Biochemist: The site on this Pseudonocardiaceae cold-shock protein mixes greasy side chains with charges of both signs, mostly on strands. How does a nanobody cover the former without stranding the latter?

The target: MSTPPEQIPEHAAEQATVYRVADDGSVTVLRDDGLLVDADAAAVAEGGWRLLRPGQRVAVHRDGHGRVTAVRPPAG

The starting nanobody: DVQLVESGGGLVQPGGSLRLSCAASESTLSSSSMAWYRQGPGEQRELVAVIFTDGEIIYADSVKGRFTISRDNAKNMVYLLMSNLRPEDTAVYYCNRVGRIPWGQGTQVTVSS

Structural biologist: The structures here are computed models, and every outcome is a prediction drawn from them, not a measurement. Numbering runs sequentially along each chain, with no antibody scheme. Initially, the binder's CDR2 faces target Tyr19, Arg20 and Thr28, while CDR3 lies along target Leu35 to Asp38. Framework residues help cover Leu35 and Leu36.

Biochemist: What does F52L do in CDR2?

Structural biologist: It is predicted to destabilize the complex greatly. Phe52 rests against target Arg20 and Thr28, and with leucine no reliable pose emerges. A flat ring probably covers that surface better than a branched chain.

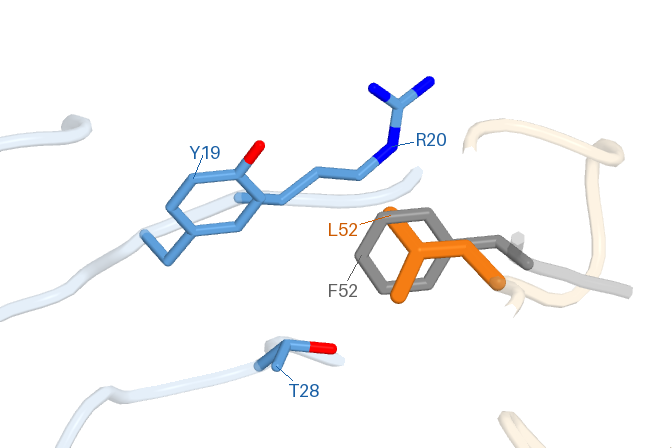
F52L beside target Tyr19, Arg20 and Thr28, with the old side chain gray, the new one orange and target residues blue. In every panel, a dashed line is a polar contact in that particular model; the description keeps to bonds found in a majority of the models.

Biochemist: And E56L, in the same loop?

Structural biologist: That is predicted to be neutral, so the parent stays. Glu56 both leans on target Arg20 and forms a salt bridge with it. Leucine keeps only the packing, which apparently suffices.

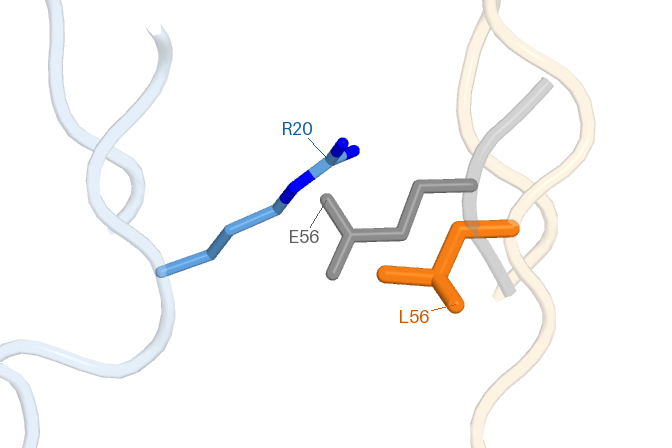
E56L with target Arg20.

Biochemist: What about G99I in CDR3?

Structural biologist: Computed binding goes down. Gly99 makes a backbone-to-backbone hydrogen bond with target Leu36, whereas the variant cannot be placed with confidence. Isoleucine may crowd that close approach.

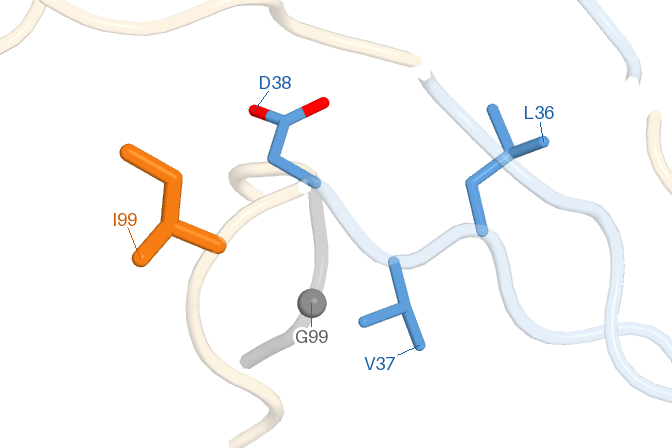
G99I laid onto the parent's pose, with target Leu36, Val37 and Asp38.

Biochemist: This round pairs T53S in CDR2 with I101E in CDR3.

Structural biologist: The pair is predicted to bind more tightly and becomes the parent. Neither residue at 53 touches the target consistently. Glu101 keeps isoleucine's contact with target Leu35 and adds a salt bridge to target Arg31, though binder Trp103 loses Leu35. The bridge is a plausible cause, but neither edit is tested alone.

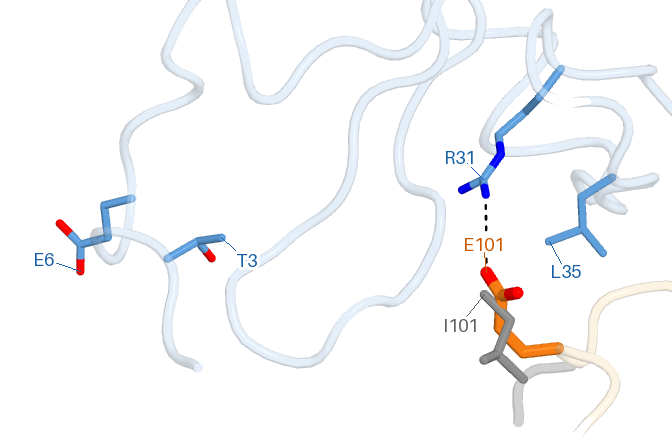
I101E with target Thr3, Glu6, Arg31 and Leu35.

Biochemist: How does F52D fare?

Structural biologist: It is predicted to be strongly deleterious. In this parent Phe52 touches target Tyr19 as well as Arg20 and Thr28, and aspartate leaves no dependable pose. A charge complementary to the arginine seems a poor substitute for the ring's surface.

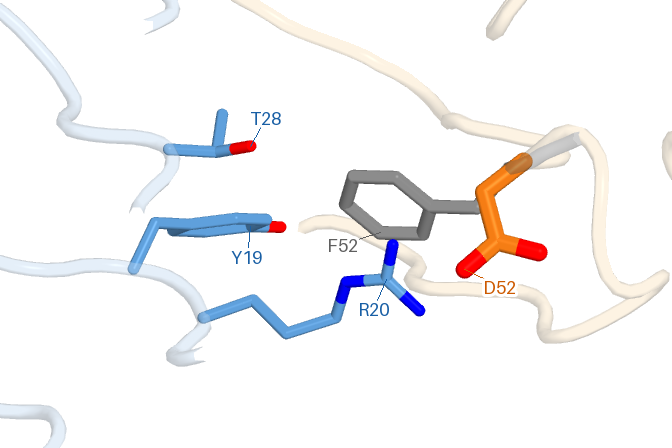
F52D laid onto the parent's pose, with target Tyr19, Arg20 and Thr28.

Biochemist: And G99S?

Structural biologist: It is predicted to stabilize the complex, and it is carried forward. Ser99 preserves the backbone bond to target Leu36 and adds a hydrogen bond to the backbone of target Asp38. Framework Tyr37 also gains contact with target Gly34. Serine appears small enough to fit while offering a polar partner.

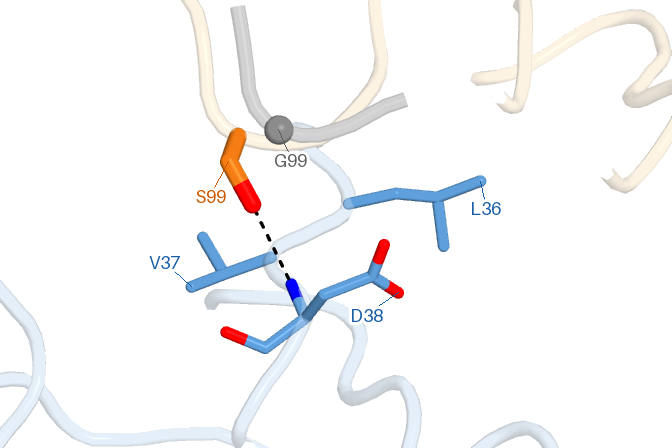
G99S with target Leu36, Val37 and Asp38.

Biochemist: What happens with F52S?

Structural biologist: Computed binding falls sharply, and the pose becomes uncertain. Serine is presumably too small to span target Tyr19, Arg20 and Thr28 as phenylalanine does.

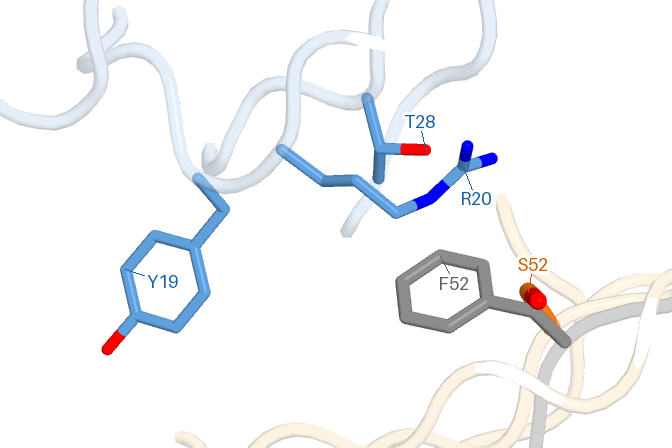
F52S with target Tyr19, Arg20 and Thr28.

Biochemist: And D54Q, also in CDR2?

Structural biologist: The variant is predicted to bind more weakly. Asp54 forms a salt bridge with target Arg20, which glutamine only grazes. Framework Arg45 also loses its hydrogen bond to the backbone of target Asp33. The negative charge at 54 probably matters.

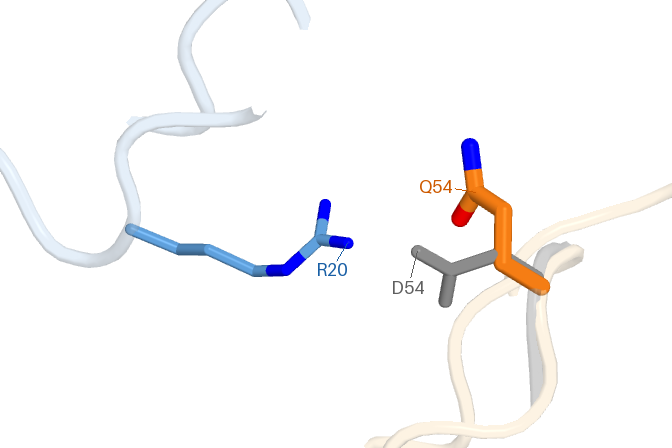
D54Q with target Arg20.

Biochemist: What does E56G give?

Structural biologist: It is predicted to be deleterious. The salt bridge to target Arg20 goes, glycine makes no lasting contact, and binder Arg45 again releases target Asp33. Since leucine is tolerated in an earlier parent, the cost may come from lacking a side chain, or from a floppier loop.

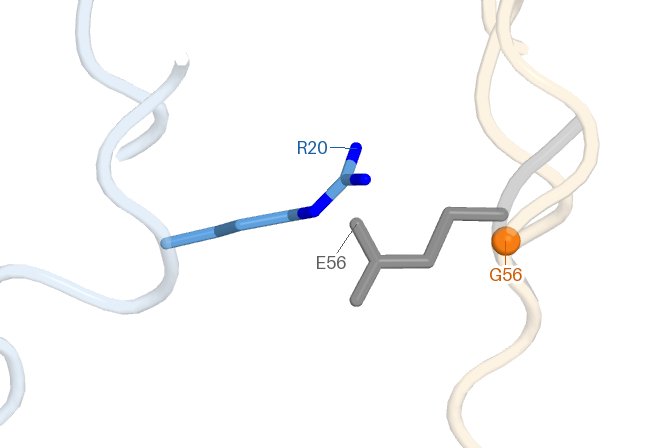
E56G with target Arg20.

Biochemist: Now S33T in CDR1, together with F52M.

Structural biologist: Computed binding drops steeply. In the parent, Ser33 brushes target Asp38 and Phe52 covers its usual patch, but the variant has no trustworthy pose. Earlier rounds make the lost ring the likelier cause, although the edits are not separated.

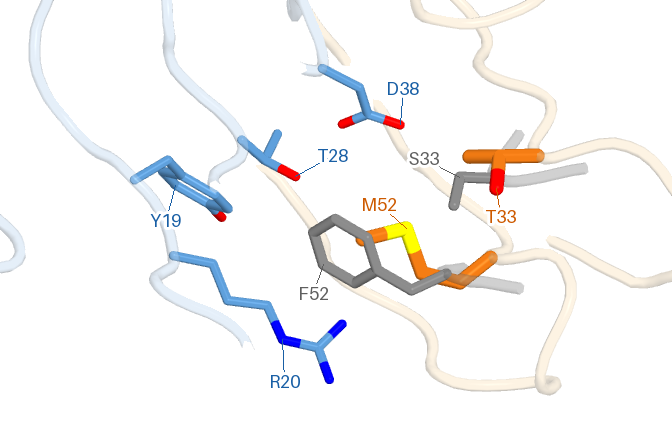
F52M and S33T with target Tyr19, Arg20, Thr28 and Asp38.

Biochemist: How about S99V?

Structural biologist: It is predicted to destabilize the complex severely. Ser99 bonds to the backbone of target Leu36 and Asp38, while valine yields no convincing pose. It lacks the hydroxyl and, like isoleucine, branches right beside the main chain, where space is probably tight.

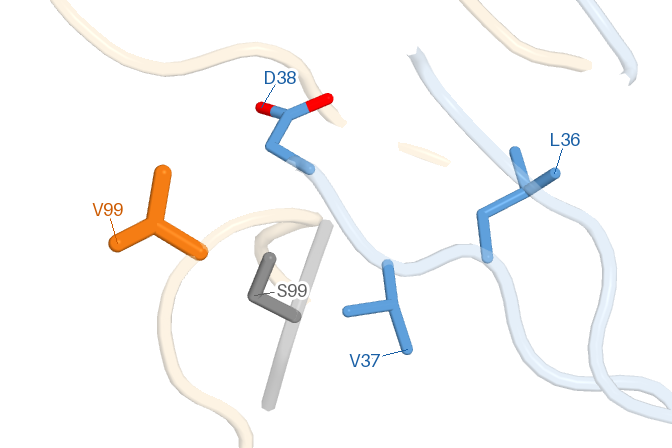
S99V laid onto the parent's pose, with target Leu36, Val37 and Asp38.

Biochemist: And D54Y with Y59K, both in CDR2?

Structural biologist: Together they are predicted to bind far more weakly, with the pose left unresolved. The edits remove Asp54's salt bridge to target Arg20 and replace Tyr59, which only skims target Tyr19. Losing an acid and adding a base near an arginine could both hurt, but their shares are unknown.

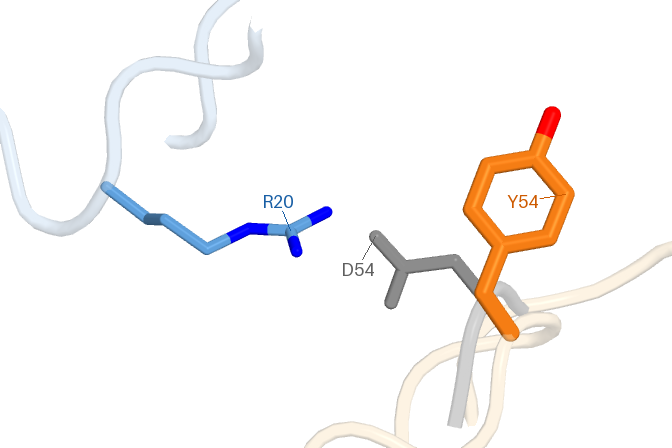
D54Y laid onto the parent's pose, with target Arg20.

Biochemist: What about F52Y with V98P in CDR3?

Structural biologist: That combination is predicted to be highly deleterious. Tyr52 retains target Arg20 and Thr28 but loses Tyr19. Pro98 retains target Leu36 and Asp38 but loses Val37. Binder Tyr37 leaves target Gly34, and binder Arg45 loses both its bond to target Asp33 and its like-charge encounter with target Arg31. The added hydroxyl or proline's rigid backbone could shift the fit, so neither edit can be singled out.

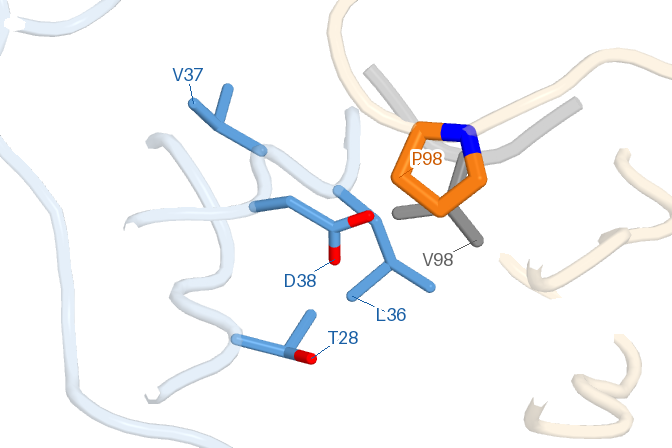
V98P with target Thr28, Leu36, Val37 and Asp38.

Biochemist: And E56Q?

Structural biologist: Computed binding is about unchanged, and the parent stays. A hydrogen bond to target Arg20 replaces the salt bridge. Binder Gln44 gains contact with target Asp33, while binder Arg45 loses its bond there and Val98 loses target Asp38. As with leucine, reaching the arginine seems to matter more than charge.

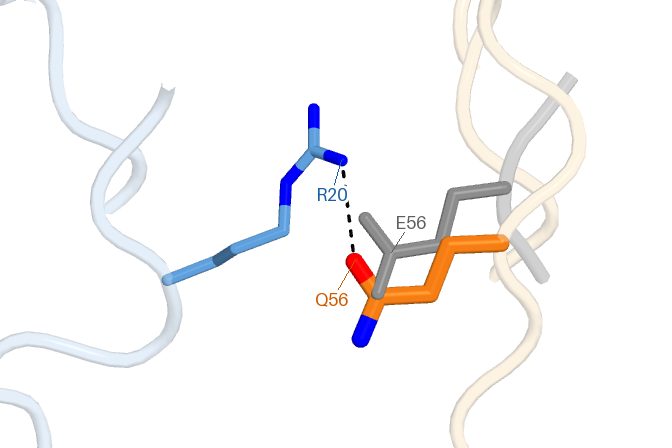
E56Q with target Arg20.

Biochemist: What does S33D do?

Structural biologist: It is predicted to be neutral and is not kept. Serine's faint contact with target Asp38 becomes a meeting of like charges, while binder Ile58 gains contact with target Arg20. These might offset each other, but the contacts do not settle it.

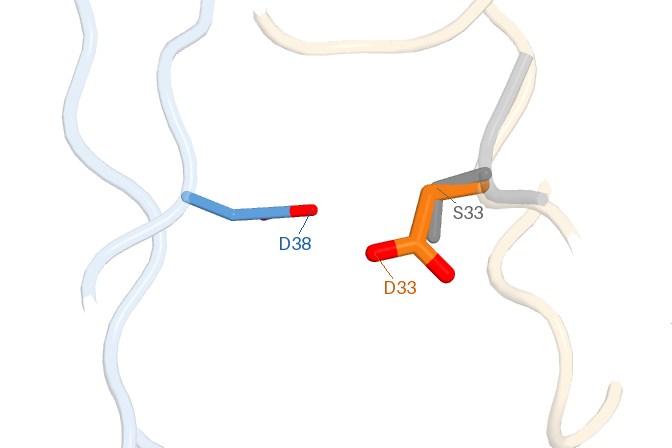
S33D with target Asp38.

Biochemist: And I58M in CDR2?

Structural biologist: Computed binding goes up, and the edit is kept. The parent's Ile58 touches only target Tyr19, whereas methionine lies against Arg20 too. Its longer, flexible chain probably fits along both.

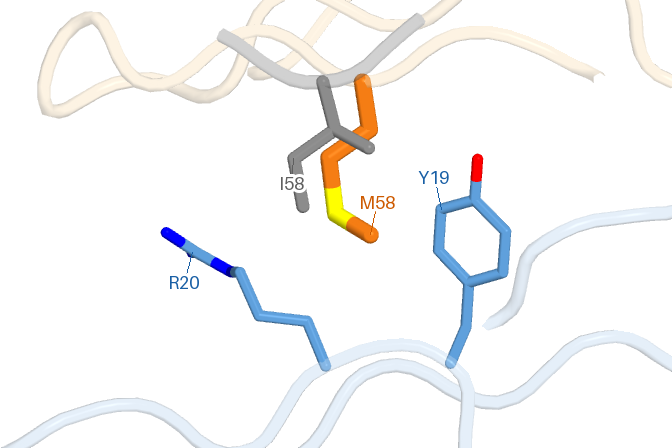
I58M with target Tyr19 and Arg20.

Biochemist: Which design comes out best?

Structural biologist: The one carrying T53S, I58M, G99S and I101E. It is predicted to bind far more tightly than the start, though its modelled interface is only moderately certain.

Its sequence: DVQLVESGGGLVQPGGSLRLSCAASESTLSSSSMAWYRQGPGEQRELVAVIFSDGEIMYADSVKGRFTISRDNAKNMVYLLMSNLRPEDTAVYYCNRVSREPWGQGTQVTVSS

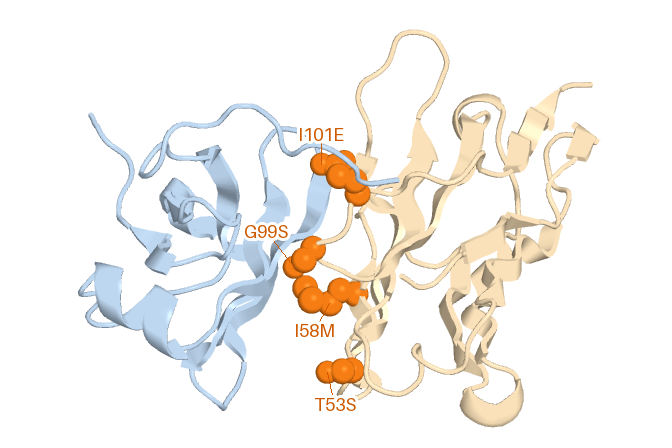
The whole final complex, with the target pale blue, the binder pale orange and side chains that differ from the start as orange spheres.

Biochemist: So what does this target want from a binder?

Structural biologist: Around target Tyr19, Arg20 and Thr28, the predictions favor phenylalanine at binder position 52, aspartate at 54 and methionine at 58. Position 56 accepts charged, polar or greasy side chains that reach Arg20.

Along target Leu35 to Asp38, they favor a small, hydrogen-bonding serine at 99, beside Val98. Glu101 pairs with target Arg31, though its benefit is seen only together with Ser53. Framework Tyr37 and Leu47, with CDR2's Val50, cover target Leu35 and Leu36, and framework Arg45 pairs with target Asp33, but these roles rest on contacts alone.

The predictions argue against losing the ring at 52 or the acid at 54, putting glycine at 56, placing valine or isoleucine at 99, and combining Tyr52 with Pro98.